# Shaping an antibody against a fission yeast dioxygenase domain

The target is the Fe2OG dioxygenase domain of the uncharacterized Schizosaccharomyces pombe protein P8A3.02c: DAEAIIMQVYNPGDGIIPHKDLEMFGDGVAIFSFLSNTTMIFTHPELKLKSKIRLEKGSLLLMSGTARYDWFHEIPFRAGDWVMNDGEEKWVSRSQRLSVTMRRII

The starting binder is an antibody Fv: VH: EVQLVQSGAEVKKPGESLKISCKGSGYVFAFFSIGWVRQMPGKGLEWMGIIYPRNSDTRYSPSFQGQVTISADKSISTAYLQWSSLKASDTAMYYCARYANQGDPYLLMTYWGQGTLVTVSS VL: QSVLTQPPSVSGAPGQRVTISCTGSSSNIGAGNYVHWYQQLPGTAPKLLIYGNDGQYSGVPDRFSGSKSGTSASLAITGLQSEDEADYYCQSYDSSLKTVVFGGGTKLTVL

The predicted pose of the binder on its target:
């Protein structure tokens, strides 16, 4: 099986528009996060659902099944994020983030 | 912070050549496409084309294909827009813009340069 | 003739709501291509307001919102303020022409 690896750099204010990974890629998309944290939003337009996930530096996000095929994912174009900390929302500024996405070509 | 700084205003005569520049800073230049947008005096925005500096992959609007050359020198983080022979109808403001991350059809211009005014007259 | 059609001007009084339409076709907005909105204040470069139909770009007030339906998109501005006086452009991609397309622009006047 062939594998595809893509590196992307995000500065504060950078993001990626809501999308699904292309059908040519298999189930199980891995995203490694480096350097800094960001927030990813998953949206199901037909069910009108939205979920927010914090992508912390050094973490791995694995998208499979319904998350891979039914939900759109995005990183909002913001310079920071509102993050829940000890029951209170706090503004956390972004800094440069590097992502490495690994996908299998089918 | 991400910035795009364009070269200064130009006053030219028909038939002269011209190359204007757009220097990116505050980000990894080669990883983000740069586009060029024309705005004729009192008119709207017109997309001219795009270059991905990492591999020099370049695409032009059909209206501008063969009319201008878009290029980049990633070693100095600079994109260029170039005419071999200017016409009076090239009088306009020219903007460069940095796209969101490369490789998708979304073609979102997230940062814009300050513009370069080009005046072509006898 | 812009591929995307916008009204040349709209106006409103402070505090009111205005909308700016962006009408496309089956080859652009109707093909599922995203719509982005840019604001151009007098004498300045355009800057991004709304991305991906309805996403608010960094620093853009909540009173700016976008939507898309069928072959058309709309920018809404609520609580209109004098500093909103500007030109507004929609942008999409046209799959038949294989090019980025802009609307003709809308001048917003605050009365």
């Amino acid at each position: 099986d062939a594998e595809a690896i893509i590196m992307q750099v995000y500065n504060p204010g950078d993001g990626i528009i809501p999308h699904k990974d292309l059908e040519m890629f298999g189930d199980g998309v891995a995203i490694f996060s480096f350097l800094s944290n960001t927030t990813m939003i998953f949206t199901h337009p037909e069910l009108k659902l939205k979920s927010k996930i914090r992508l912390e530096k050094g973490s791995l996000l694995l998208m499979s099944g319904t998350a891979r095929y039914d939900w759109f994912h995005e990183i909002p174009f913001r310079a920071g994020d509102w993050v829940m900390n000890d029951g209170e929302e706090k503004w956390v500024s972004r800094s440069q983030r590097l992502s490495v996405t690994m996908r299998r070509i089918i | 912070e991400v910035q795009l700084v364009q070269s200064g205003a130009e006053v030219k005569k028909p038939g002269e050549s011209l190359k204007i520049s757009c220097k990116g800073s505050g980000y990894v230049f080669a990883f983000f496409s740069i586009g060029w947008v024309r705005q004729m005096p009192g008119k709207g925005l017109e997309w001219m084309g795009i270059i991905y500096p990492r591999n020099s992959d370049t695409r032009y609007s059909p209206s501008f294909q063969g009319q201008v050359t878009i290029s980049a020198d990633k070693s100095i983080s600079t994109a260029y827009l170039q005419w071999s022979s200017l016409k009076a109808s090239d009088t306009a403001m020219y903007y460069c813009a940095r796209y969101a991350n490369q490789g998708d059809p979304y073609l979102l211009m997230t940062y814009w340069g300050q513009g370069t005014l080009v005046t072509v007259s006898s | 003739q812009s591929v995307l059609t916008q009204p040349p001007s709209v106006s409103g009084a402070p505090g009111q709501r205005v909308t700016i339409s962006c009408t496309g076709s089956s080859s652009n907005i109707g093909a599922g291509n995203y719509v982005h909105w840019y604001q151009q204040l007098p004498g300045t470069a355009p800057k991004l307001l709304i991305y991906g139909n309805d996403g608010q770009y960094s620093g853009v007030p909540d009173r700016f919102s976008g939507s898309k339906s069928g072959t058309s998109a709309s920018l809404a501005i609520t609580g209109l303020q004098s500093e909103d006086e500007a030109d507004y452009y929609c942008q999409s991609y046209d799959s038949s022409l294989k090019t980025v397309v802009f609307g003709g622009g809308t001048k917003l006047t605050v009365l």

Binder residues carry HC or LC, for heavy or light chain, and are numbered sequentially along each; unlabelled residues belong to the target. All structures and binding outcomes here are computed, not measured.

The site spans a strand from Ile5 to Tyr10, the following loop around Ile17, and a second loop around Phe77. Initially, HC Tyr106 and LC Tyr34 rest against Ile17, while LC Tyr51 and LC Tyr57 meet Phe77.

## The Ile17 loop and its neighbouring strand

The first mutant changes LC tyrosine 34 to tryptophan, LC asparagine 53 to aspartate and LC aspartate 54 to glutamate. It is predicted to bind worse and is dropped. The tryptophan still touches Ile17 but lacks the tyrosine's hydrogen bond to the Pro18 backbone. The other two positions make no steady contact, though the added negative charge could matter.

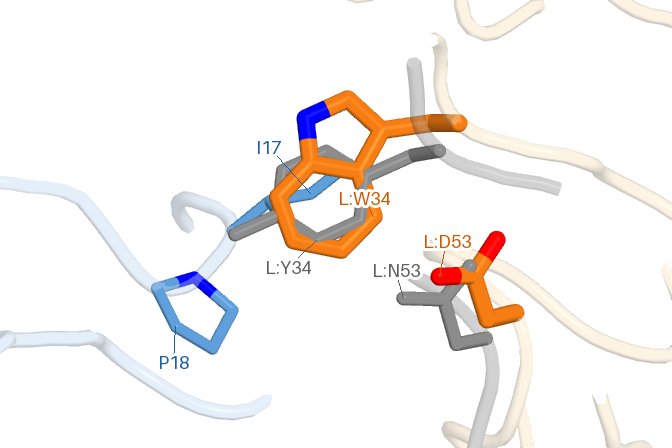
LC tyrosine 34 to tryptophan and LC asparagine 53 to aspartate, with old side chains gray, new ones orange, and target Ile17 and Pro18 blue. The close-ups each come from a single predicted structure, whose polar contacts are dashed; a bond that most other predictions lack is treated as absent in the text.

Consider HC valine 28 to isoleucine, HC phenylalanine 31 to valine and HC glutamine 102 to lysine, which together worsen predicted binding. HC Ile28 reaches Val9 and HC Lys102 engages Ile6 and Gln8, but HC Val31 loses the ring's light touch on the strand, and HC Tyr106 leaves His19. New contacts alone do not ensure improvement.

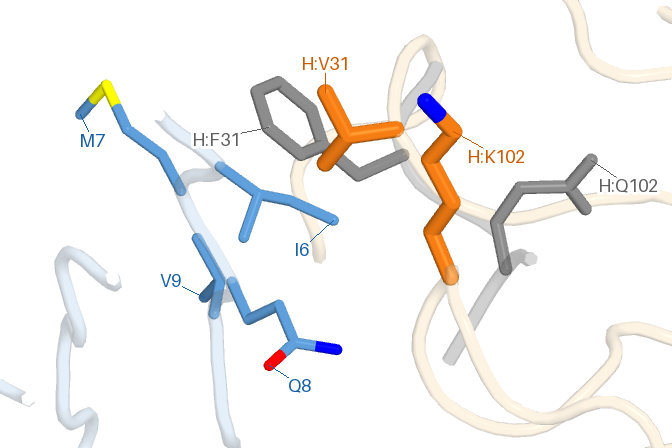
HC glutamine 102 to lysine and HC phenylalanine 31 to valine, beside Ile6 through Val9.

With HC phenylalanine 31 to isoleucine and HC tyrosine 106 to leucine, modelled engagement fades sharply. No reliable pose emerges, so we can only suspect the loss of aromatic surface, some of which covered Ile17 and His19.

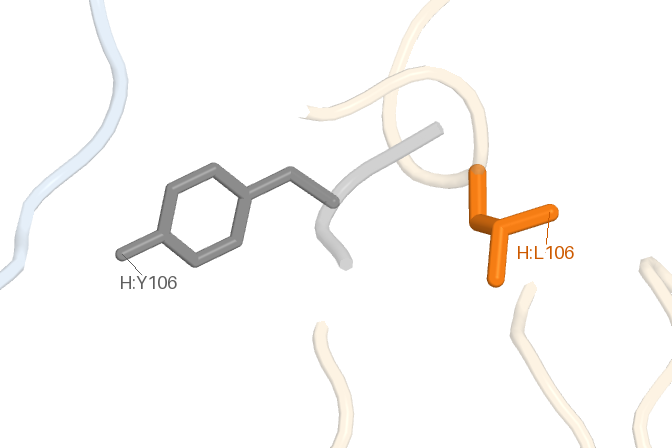
HC tyrosine 106 to leucine, with the old binder laid onto the new pose.

The predicted affinity conferred by HC valine 28 to tryptophan, HC glutamine 102 to leucine and HC tyrosine 106 to phenylalanine trails that of the starting design. The first two add packing along the strand, but HC Phe106 lets go of Ile17 and His19. The tyrosine's hydroxyl may help seat that ring.

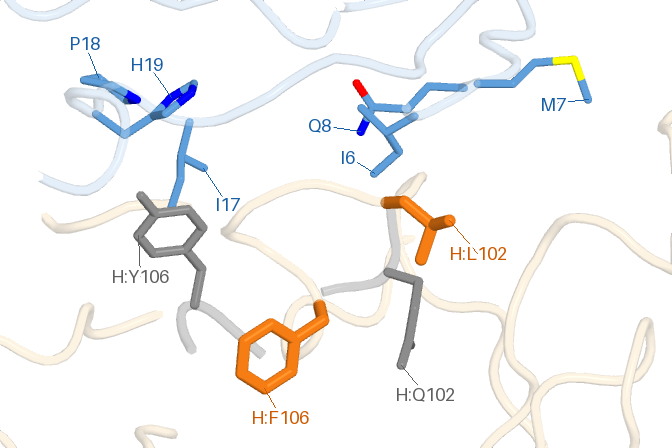
HC glutamine 102 to leucine and HC tyrosine 106 to phenylalanine, with Ile6, Gln8, Ile17 and His19.

The next mutant changes HC valine 28 to isoleucine, HC tyrosine 52 to aspartate and LC tyrosine 34 to tryptophan. It is predicted to bind slightly better and becomes the best design so far. The longer HC Ile28 sits against Val9, which valine only grazed, and LC Trp34 covers Ile17 and Pro18. HC Asp52 has no steady partner. Both contacting substitutions also appeared in weaker mutants, so context seems to matter.

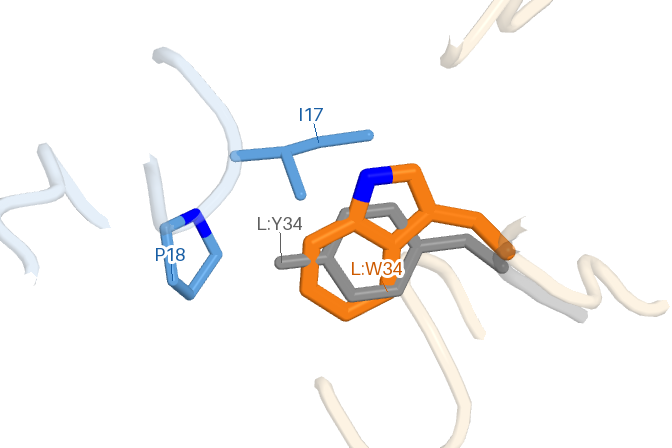
LC tyrosine 34 to tryptophan, beside Ile17 and Pro18.

## The Phe77 loop and the heavy-chain loops

Consider HC asparagine 101 to tyrosine, LC glycine 52 to tryptophan and LC serine 58 to isoleucine, which greatly worsen predicted binding. HC Asn101 had fitted against Gln8 and Tyr10 while hydrogen bonding to the Val9 backbone, and LC Gly52 lay close to Ile17. Large rings may crowd these spots, but the new pose is too uncertain to tell.

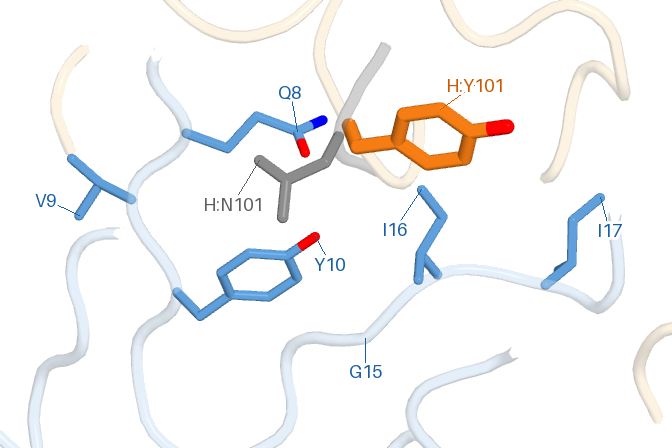
HC asparagine 101 to tyrosine, with Gln8 through Tyr10 and Gly15 through Ile17.

With HC phenylalanine 32 to asparagine, HC methionine 109 to proline and LC serine 58 to phenylalanine, modelled engagement intensifies, and all three carry forward. LC Phe58 keeps serine's backbone hydrogen bond with Phe77 and spreads across Gly13, Phe77, Arg78 and Ala79. That broader cover plausibly helps, though it is not tested alone. HC Asn32 eases off Val9, and HC Pro109 makes no steady contact.

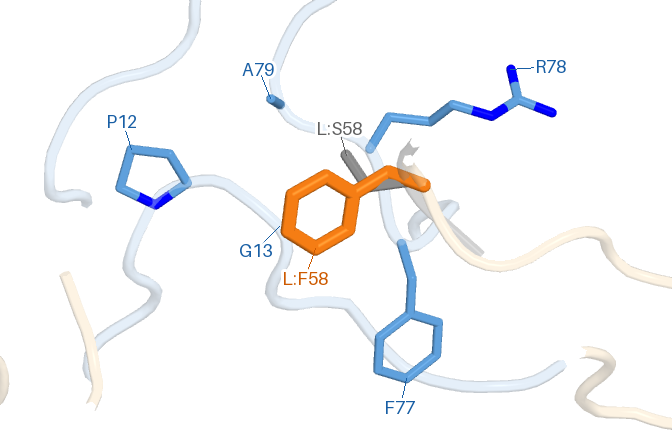
LC serine 58 to phenylalanine, with Gly13 and Phe77 through Ala79.

The computed affinity with HC tyrosine 99 to valine, HC asparagine 101 to glutamine and HC threonine 110 to valine trails that of the best design so far. HC Gln101 trades asparagine's strand hydrogen bonds for contacts with Ile16, Ile17 and His19, suggesting that the shorter amide fits better. HC Val110 still meets Phe77, and HC position 99 has no lasting contact either way.

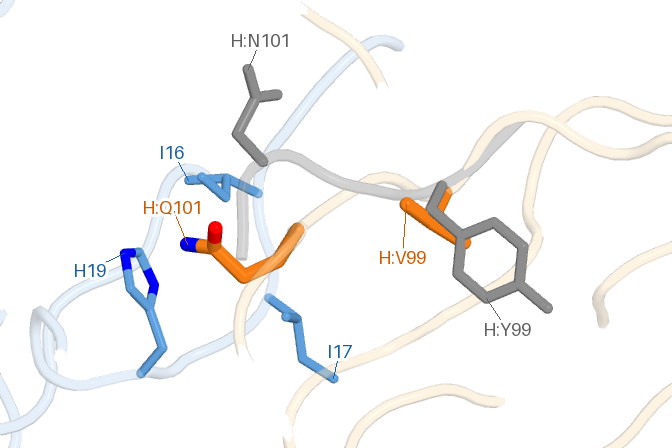
HC asparagine 101 to glutamine and HC tyrosine 99 to valine, with Ile16, Ile17 and His19 and the old binder laid onto the new pose.

## Light-chain contacts at Pro18 and Phe77

Another mutant changes HC phenylalanine 31 to leucine, HC glutamine 102 to asparagine and LC tryptophan 34 to tyrosine. It is predicted to bind slightly worse and is set aside. By now HC Phe31 lies along Met7 to Val9, which leucine only brushes. HC Gln102 hydrogen bonds to His19 and the Ile17 backbone, apparently beyond asparagine's reach. LC Tyr34 preserves the tryptophan's contacts, which now include a hydrogen bond to Pro18.

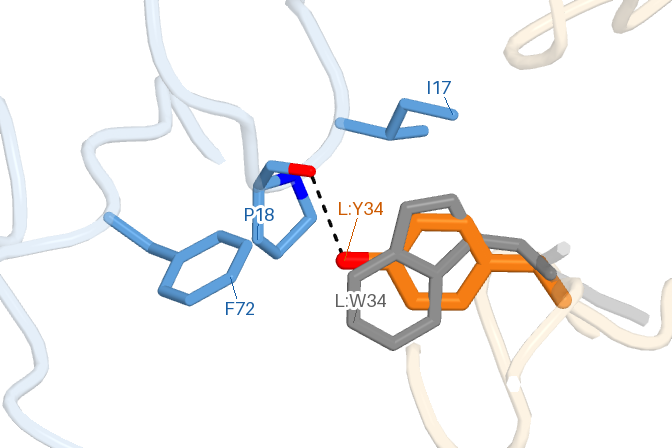
LC tryptophan 34 to tyrosine, with Ile17, Pro18 and Phe72.

Consider HC aspartate 52 to tyrosine, LC tryptophan 34 to tyrosine and LC phenylalanine 58 to serine, reversions that together worsen predicted binding. HC Tyr52 gains a hydrogen bond to the Met7 backbone as HC Arg54 loses one, and LC position 34 keeps its partners. LC Ser58 gives up packing against Gly13, Phe77 and Ala79, a possible source of the decline.

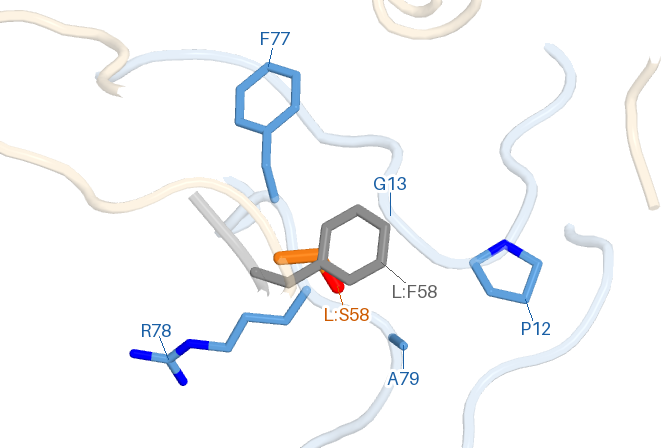
LC phenylalanine 58 to serine, beside Gly13 and Phe77 through Ala79.

With HC tyrosine 111 to arginine, LC histidine 36 to methionine and LC tyrosine 51 to phenylalanine, modelled engagement falls steeply. HC Tyr111 had skimmed Pro12 and Asp14, both LC residues touched Ile17, and LC Tyr51 hydrogen bonded to the Phe77 backbone. Removing its hydroxyl may be costly, but without a trustworthy pose the cause stays open.

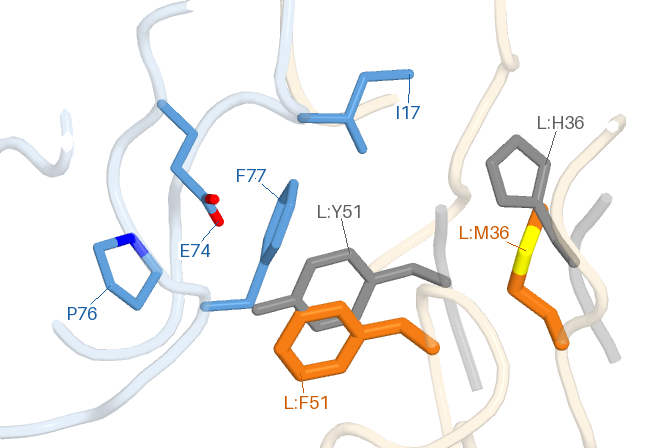
LC tyrosine 51 to phenylalanine and LC histidine 36 to methionine, with Ile17, Glu74, Pro76 and Phe77.

The expected affinity with HC phenylalanine 31 to leucine, HC glutamine 102 to asparagine and LC phenylalanine 58 to serine falls far below that of the best design so far. HC Leu31 holds only Met7, HC Asn102 abandons the Ile17 loop, and LC Ser58 leaves Gly13. The same HC pair cost little alongside LC Tyr34 and LC Phe58, so thinning several patches at once may compound the damage.

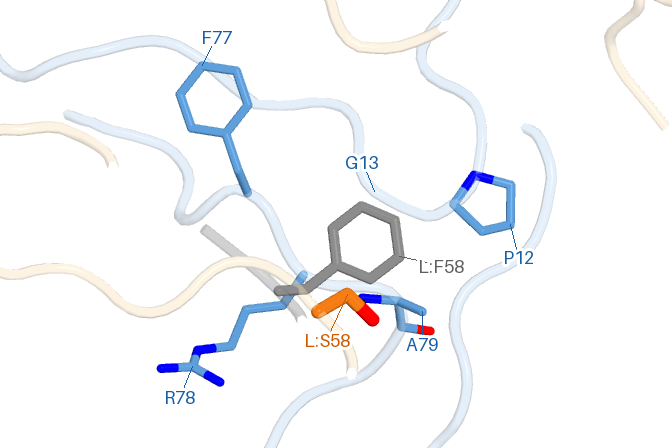
LC phenylalanine 58 to serine, with Pro12, Gly13 and Phe77 through Ala79.

## Around Tyr10 and Ile16

The next mutant changes HC alanine 100 to tyrosine and LC tryptophan 34 to tyrosine. It is predicted to bind slightly better, and both substitutions stay. The pose shifts: where alanine touched Phe77, HC Tyr100 lies against Tyr10 and Ile16 and hydrogen bonds to the Gly15 backbone. LC Tyr34 retains the tryptophan's contacts. Bridging strand and loop may help, though neither substitution is isolated.

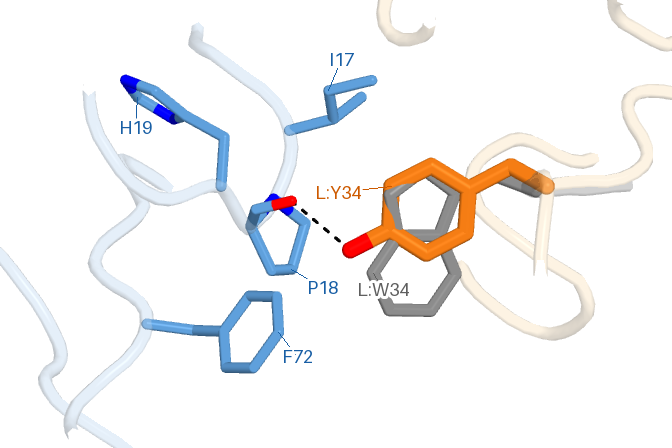
LC tryptophan 34 to tyrosine, beside Ile17, Pro18, His19 and Phe72.

Consider HC tyrosine 100 to glycine and LC phenylalanine 58 to serine, which leave predicted binding about the same and are not adopted. Glycine loses the tyrosine's contacts, but the pose shifts again. LC Ser58 hydrogen bonds to the Phe77 and Ala79 backbones, and HC Phe31 regains packing on Gln8 and Val9, perhaps compensating.

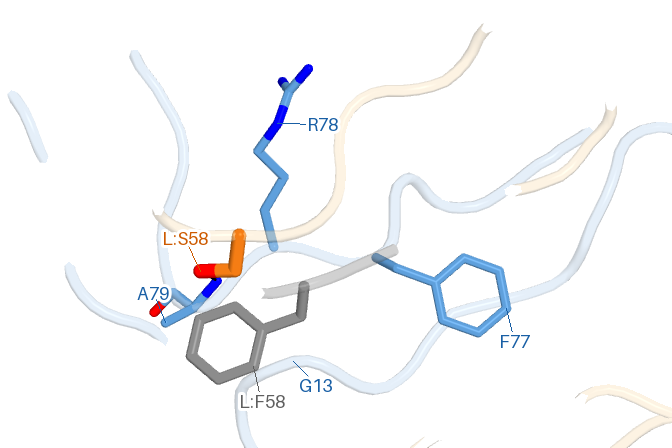
LC phenylalanine 58 to serine, with Gly13, Phe77, Arg78 and Ala79.

## The whole interface

The best design overall is: VH: EVQLVQSGAEVKKPGESLKISCKGSGYIFAFNSIGWVRQMPGKGLEWMGIIDPRNSDTRYSPSFQGQVTISADKSISTAYLQWSSLKASDTAMYYCARYYNQGDPYLLPTYWGQGTLVTVSS VL: QSVLTQPPSVSGAPGQRVTISCTGSSSNIGAGNYVHWYQQLPGTAPKLLIYGNDGQYFGVPDRFSGSKSGTSASLAITGLQSEDEADYYCQSYDSSLKTVVFGGGTKLTVL

It differs from the start by HC Ile28, HC Asn32, HC Asp52, HC Tyr100, HC Pro109 and LC Phe58. Its interface is confidently modelled, and its predicted binding is far better.

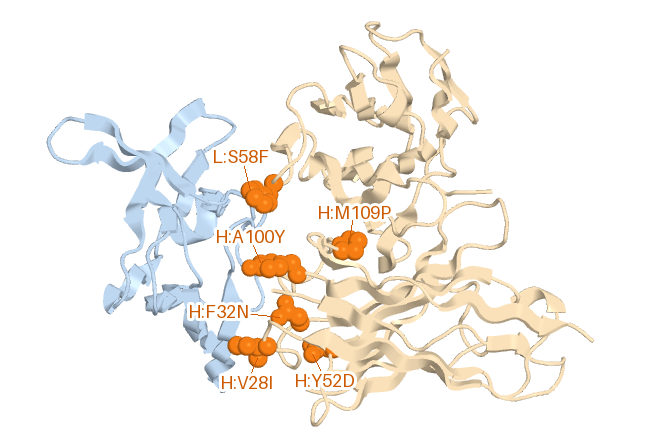
The final complex, target pale blue and binder pale orange, with side chains that differ from the start as orange spheres.

The predictions favor aromatic cover over the target's hydrophobic loop residues: HC Tyr106 and LC Tyr34 at Ile17, LC Tyr57 at Phe77, and LC Tyr51 touching both. Tryptophan also serves at LC position 34. Along the strand they favor hydrophobic HC Ile28 and HC Phe31, and at HC position 102 an amide long enough to reach His19. Rings at HC position 100 and LC position 58 widen the interface, although a shifted pose manages without the pair.

The changes to avoid, each seen only in combination, are shrinking HC Phe31, replacing HC Gln102, enlarging HC Asn101 or LC Gly52, and stripping the hydroxyl from HC Tyr106 or LC Tyr51.